Researcher: What surface of the target does this binder cover?

Modeller: A stretch of strands, with the neighbouring helices and loops, on a bacterial GIY-YIG domain-containing protein. The binder is a nanobody. Its structures and binding effects, however plausible, are computed rather than measured.

Researcher: The target sequence is MWYVYLLRCADATLYCGVTTDMERRLREHNAGSRGAKYTRARRPVELVCCVAQPDASSACRLEREVKQRPRAEKAAFLLARAERPPEEE

The starting binder is EVQLVESGGGLVQPGGSLTLSCAASGFTSSIKVTAWYRQAPGKKRELVAGIARSGETFYMDSVKGRFTISRDNAKNSVYLQMNSLRAEDTAVYYCAANTLLGNRARFYWGQGTLVTVSS

Modeller: Numbering is sequential along each chain, not by an antibody scheme. Each step edits the template, the best design so far, and only an improvement replaces it.

Researcher: Before I order K32D/G102A/F107V, is it predicted to hurt binding?

Modeller: Yes, predicted binding suffers badly. In the template, binder Phe107 in CDR3 rests against target Val51, Leu79 and Ala82, Lys32 meets target Leu47, and Gly102 grazes target Glu23. The variant has no reliable pose. Losing the ring on that hydrophobic patch is a plausible cause, but three edits share the result.

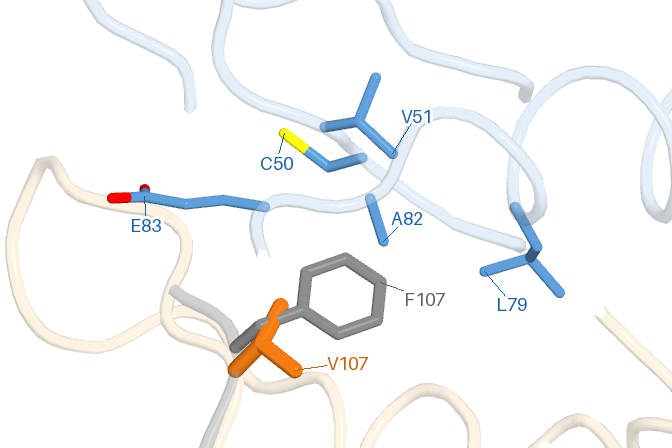
F107V, with the old side chain gray, the new one orange, and target residues including Val51, Leu79 and Ala82 blue. These views use one predicted model apiece and draw its polar contacts as dashes; only those that persist from model to model count as bonds in the text.

Researcher: What affinity change is expected for V33E/E56Q?

Modeller: A predicted decrease. In the template, binder Val33 touches target Cys49 and Leu79, while Glu56 forms salt bridges with target Arg8 and Arg71. The variant cannot be placed confidently, so I can only infer a cost from putting charge against nonpolar residues, removing the bridges, or both.

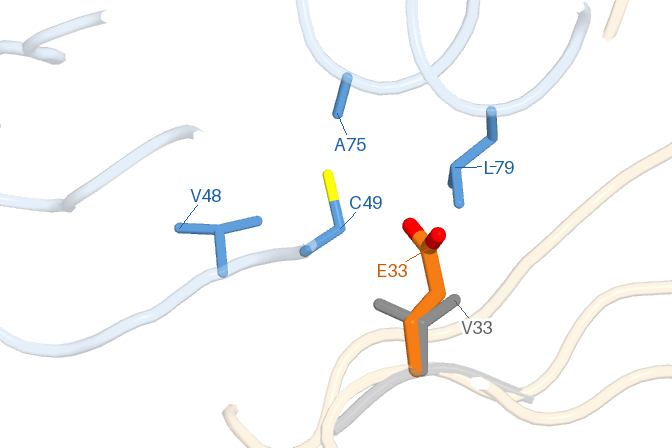
V33E, laid onto the template's pose, near target Cys49 and Leu79.

Researcher: Is S54K/N98S a favourable change?

Modeller: No, it is predicted to be unfavourable. Binder Ser54 only brushes target Arg8, whereas Lys54 lies against it and forms a salt bridge with target Glu46. But binder Ser98 loses the hydrogen bond from Asn98 to the target's Cys50 backbone, and several other contacts go too. Those losses may outweigh the new bridge.

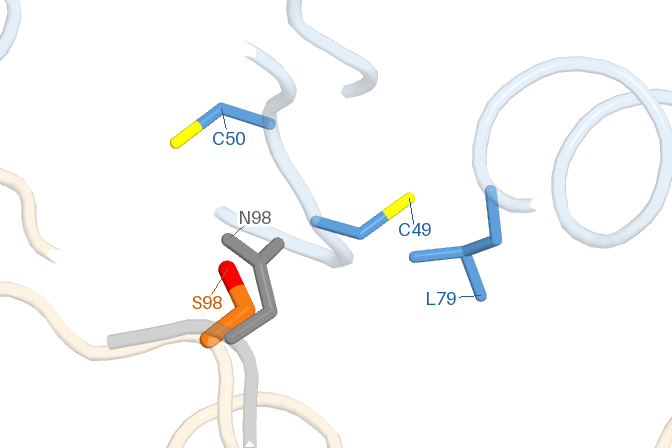
N98S beside target Cys49, Cys50 and Leu79.

Researcher: Is the binder worse than the template after L100V/A105W?

Modeller: Yes, it is modelled to bind worse. Binder Trp105 keeps alanine's contacts with target Tyr3 and Cys50, adding Val51 and a hydrogen bond to the Cys50 backbone. However, binder Phe107 loses Val51, and where Leu100 covers target Met22 and Leu47, the shorter valine hardly reaches the latter. Either edit could be responsible.

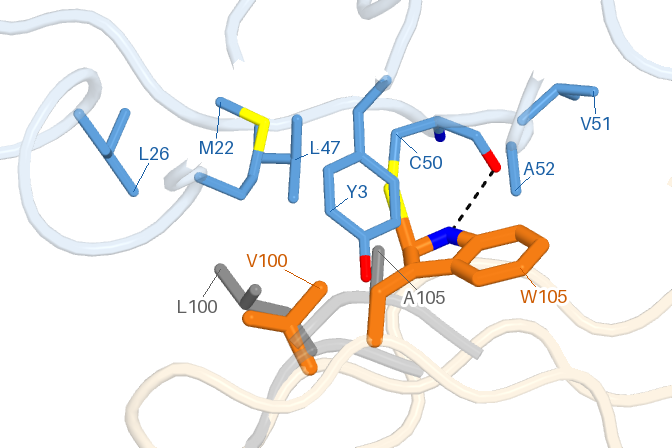
A105W and L100V among target Tyr3, Met22, Leu47, Cys50 and Val51.

Researcher: Claim: A105F alone binds better than the template. Agree or disagree?

Modeller: Disagree; predicted binding is weaker. Binder Phe105 retains target Tyr3 and Cys50 and adds target Leu47, yet binder Phe107 again loses target Val51. A large ring at 105 seems to gain its contacts at its neighbour's expense.

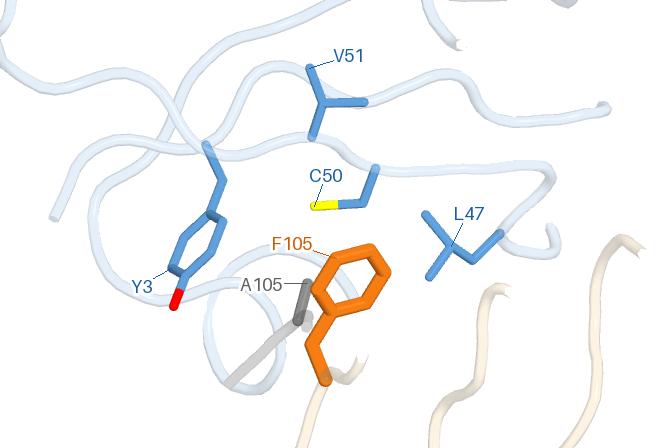
A105F with target Tyr3, Leu47, Cys50 and Val51.

Researcher: How would binding shift with E56R/F107R?

Modeller: It is expected to weaken sharply, and no dependable pose emerges. Binder position 56 turns positive where it pairs with target Arg8 and Arg71, and position 107 brings charge to the hydrophobic patch around target Leu79. Both look chemically awkward, but this step cannot separate them.

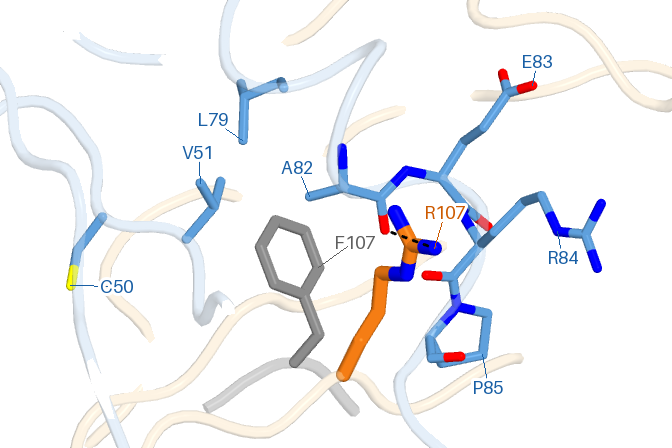
F107R near target Val51, Leu79, Ala82 and Glu83.

Researcher: Would F58I/R104L/F107K hurt binding?

Modeller: Yes, predicted binding suffers greatly. In the template, binder Phe58 sits on target Ala75 and Leu79, and Arg104 scarcely meets target Tyr3. The variant's contacts are too uncertain to describe. Every severe drop so far replaces binder Phe107, which casts suspicion on the loss of that ring.

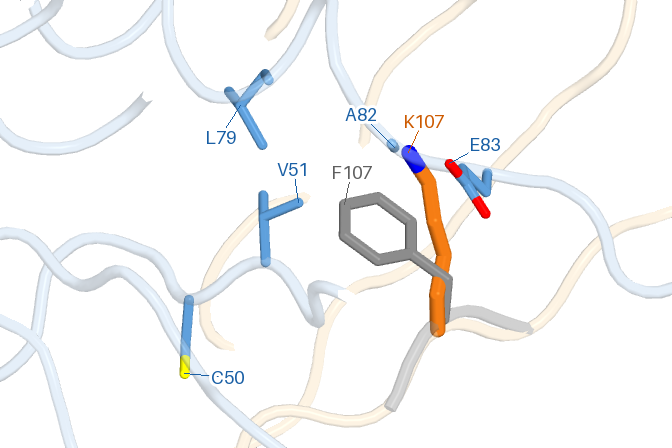
F107K, laid onto the template's pose, near target Val51, Leu79 and Ala82.

Researcher: What is the expected affinity change for S54Y/L100I/N103Q?

Modeller: None to speak of is predicted. Binder Tyr54 outreaches serine to cover target Arg8, Glu46 and Val48, and binder Ile100 keeps leucine's partners. Gln103 still touches target Asp21 and adds a backbone-to-backbone hydrogen bond with target Met22. Binder Phe107 loses target Val51, so gains and losses may cancel.

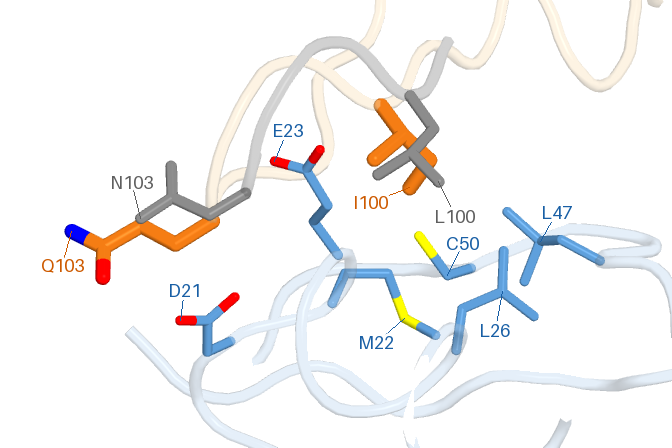
N103Q and L100I beside target Asp21, Met22 and Leu47.

Researcher: Could you say whether S54V/E56R/N103G is favourable?

Modeller: It is predicted to be neutral. Binder Arg56 gives up glutamate's salt bridges and sits near the like-charged target Arg8. Meanwhile Val54 gains target Glu46 and Val48, and Gly103 trades contact with target Asp21 for backbone hydrogen bonds to Met22 and Glu23. The bridges appear dispensable, at least alongside these gains.

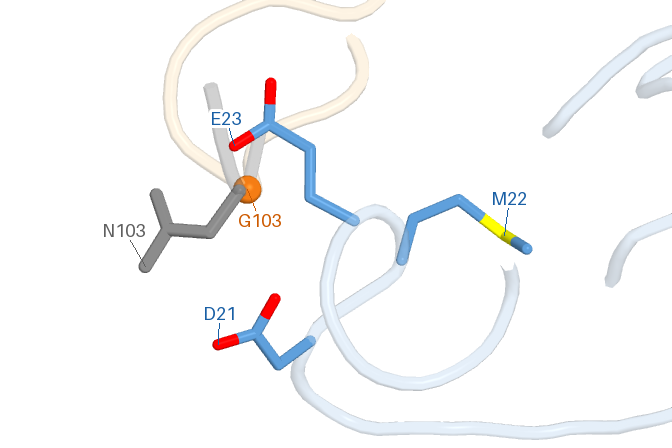
N103G with target Asp21, Met22 and Glu23.

Researcher: Does N98S by itself make a worse binder than the template?

Modeller: Yes, computed binding is worse. Serine is probably too short to keep asparagine's hydrogen bond to the target's Cys50 backbone. Binder Ala105 also loses Cys50, and Phe107 loses target Val51 and Leu79, suggesting that Asn98 holds CDR3 in position.

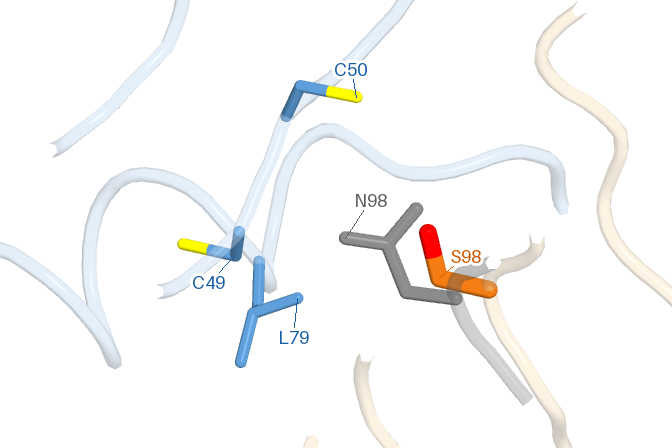
N98S near target Cys49, Cys50 and Leu79.

Researcher: Suppose I claim that N98H beats the template. Do you agree?

Modeller: I disagree; it is predicted to bind worse. Binder His98 touches target Leu79 but lacks the bond to Cys50. Although binder Asn103 gains a backbone hydrogen bond to target Tyr3, Ala105 loses target Cys50 and Phe107 loses target Leu79. With smaller and larger replacements both falling short, asparagine's particular geometry seems to matter.

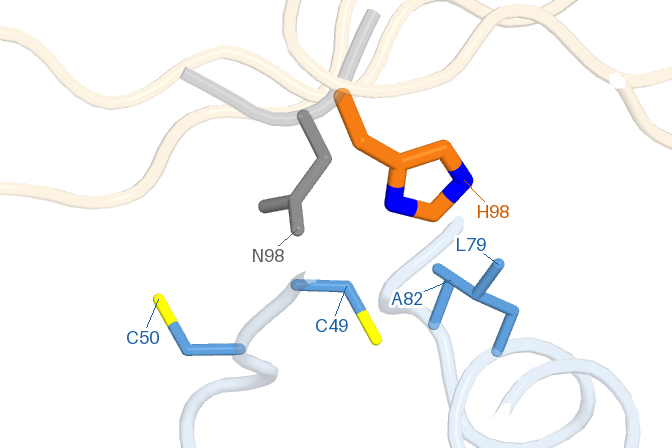
N98H beside target Cys50, Leu79 and Ala82.

Researcher: How would binding shift if the binder took on E56W/F58L/N103R?

Modeller: It is expected to stay about level. Binder Trp56 exchanges the salt bridges for contact with target Val48, and Leu58 keeps target Ala75 but not Leu79. Binder Arg103 stays against target Asp21 and adds a main-chain hydrogen bond with Met22. Again, new contacts may offset the missing bridges.

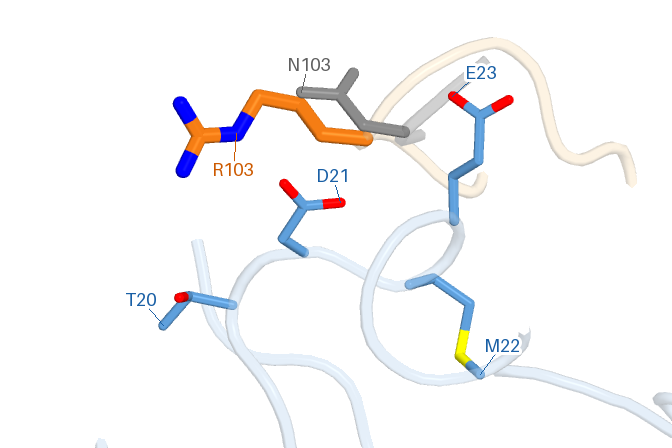
N103R beside target Asp21, Met22 and Glu23.

Researcher: Before A52E goes on the order sheet, does it hurt binding?

Modeller: No, it is predicted to help. Binder Ala52 in CDR2 has no steady partner, while glutamate forms a salt bridge with target Arg8 and lies against Val48. Binder Ser54 also gains a hydrogen bond to Arg8, and Asn98 reaches target Leu79. Charge pairing, added packing or both could explain it. A52E joins the template.

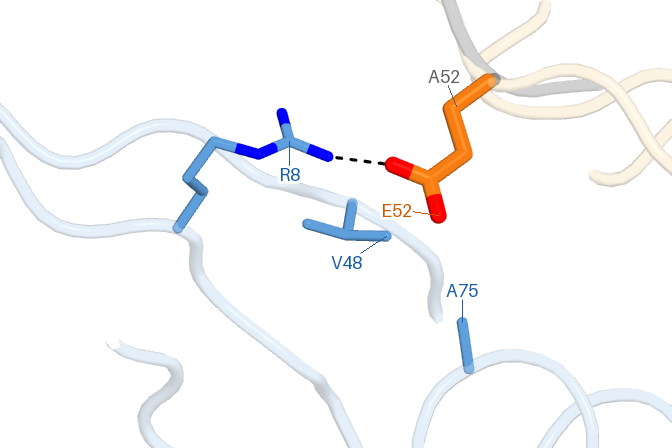
A52E with target Arg8, Val48 and Ala75.

Researcher: What affinity change is expected for F107V on its own?

Modeller: A large predicted decrease. Binder Phe107 spans target Val51, Leu79 and Ala82, whereas valine only skims Ala82, and binder Ala105 loses target Cys50. This isolates the position: being hydrophobic is apparently not enough without the ring's reach.

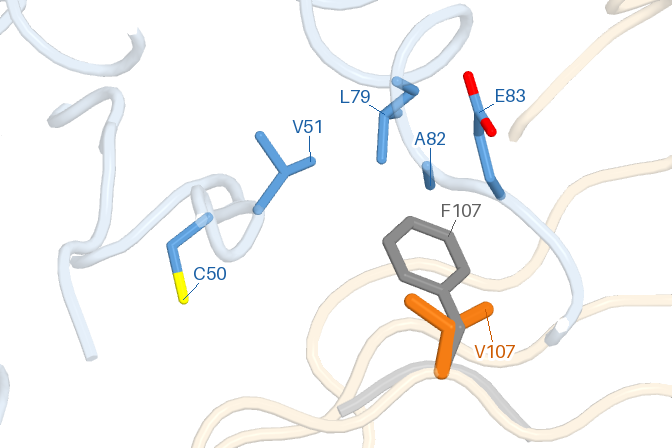
F107V near target Val51, Leu79 and Ala82.

Researcher: Is K32L/L100Y a favourable change?

Modeller: Yes, it is modelled as favourable. In CDR1, binder Lys32 meets only target Leu47, while leucine extends along that nonpolar strand to Val48 and Cys49. Binder Tyr100 keeps target Met22 and Leu47 and adds a hydrogen bond to the Glu23 backbone. Binder Asn103 also gains hydrogen bonds to target Asp21, Met22 and Glu23. Neither edit can take sole credit, and both enter the template.

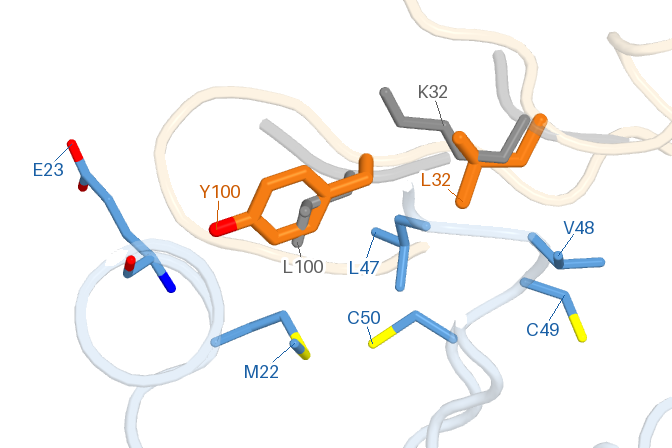
L100Y and K32L among target Met22, Glu23, Leu47, Val48 and Cys49.

Researcher: Is the binder worse than the template after Y100L/A105G?

Modeller: No, computed binding is about the same. Binder Leu100 drops the bond to target Glu23 but still covers Met22 and Leu47, and Gly105 makes only faint contact with target Tyr3 and Cys50. Binder Leu32 loses some packing, while binder Arg45 gains a hydrogen bond to the target's Ala82 backbone. Tyrosine's extra bond looks inessential here. The template stays as it is.

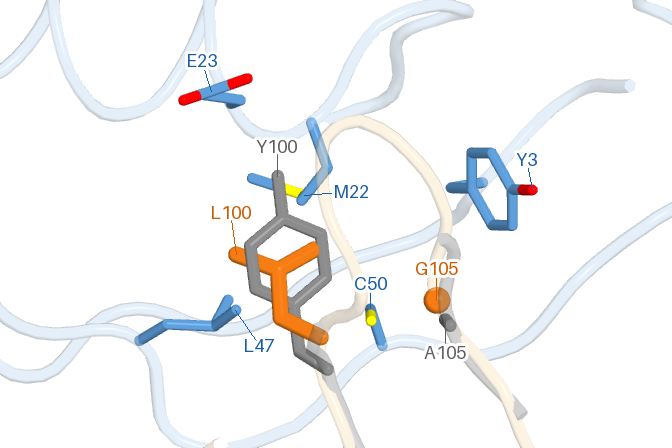
Y100L and A105G with target Tyr3, Met22, Glu23, Leu47 and Cys50.

Researcher: Claim: E52L/Y100L/G102D binds better than the template. Agree or disagree?

Modeller: Agree; predicted binding improves. Binder Leu52 keeps target Val48 without the salt bridge to Arg8, and Leu100 keeps target Met22 and Leu47 without the bond to Glu23. Binder Asp102 just grazes target Glu23, where glycine has no steady partner. Elsewhere, binder Leu47 gains target Leu79 and Asn103 adds a backbone hydrogen bond to target Glu23, but other packing is lost. The contacts do not clearly explain the gain. All three edits are carried forward.

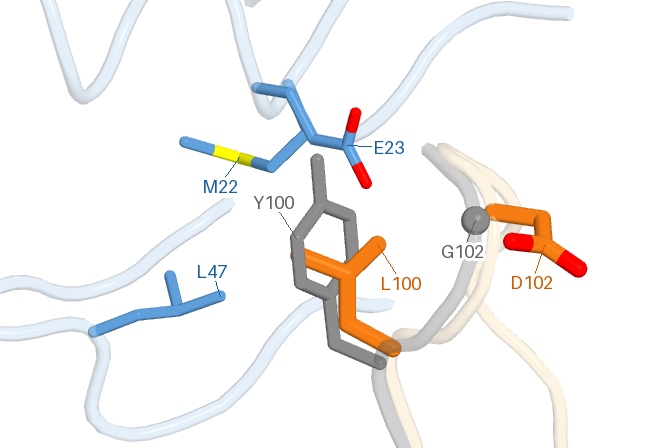
Y100L and G102D beside target Met22, Glu23 and Leu47.

Researcher: Which design comes out best overall?

Modeller: That last variant, whose sequence is EVQLVESGGGLVQPGGSLTLSCAASGFTSSILVTAWYRQAPGKKRELVAGILRSGETFYMDSVKGRFTISRDNAKNSVYLQMNSLRAEDTAVYYCAANTLLDNRARFYWGQGTLVTVSS

It differs from the start by K32L/A52L/G102D and is predicted to bind far better, with a confidently modelled interface. Its framework takes part too: binder Tyr37 hydrogen-bonds to the target's Leu79 backbone, while binder Arg45 and Trp109 engage target Ala82, Arg84 and Pro86.

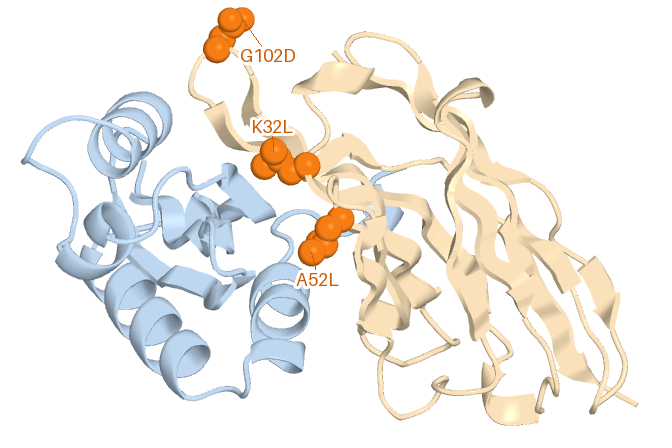
The whole final complex, with the target pale blue, the binder pale orange, and side chains that differ from the start as orange spheres.

Researcher: So what does this target want from a binder?

Modeller: The predictions favour nonpolar cover over the target strand from Leu47 to Val51 and the helix around Leu79, anchored by hydrogen bonds to the target backbone. Above all, they favour phenylalanine at binder position 107, supported by asparagine at 98 bonding to target Cys50 and a small residue at 105.

Leucine suits binder positions 32, 52 and 100, though the gains with leucine come only in combined edits. Glutamate at 52 also beats alanine, and both replacements reach target Val48, which suggests that contact is useful. Binder positions 54, 56 and 103 tolerate varied side chains in combination. The predictions argue against a small or charged residue at 107, bulky rings at 105, and replacements at 98 that give up the hydrogen bond.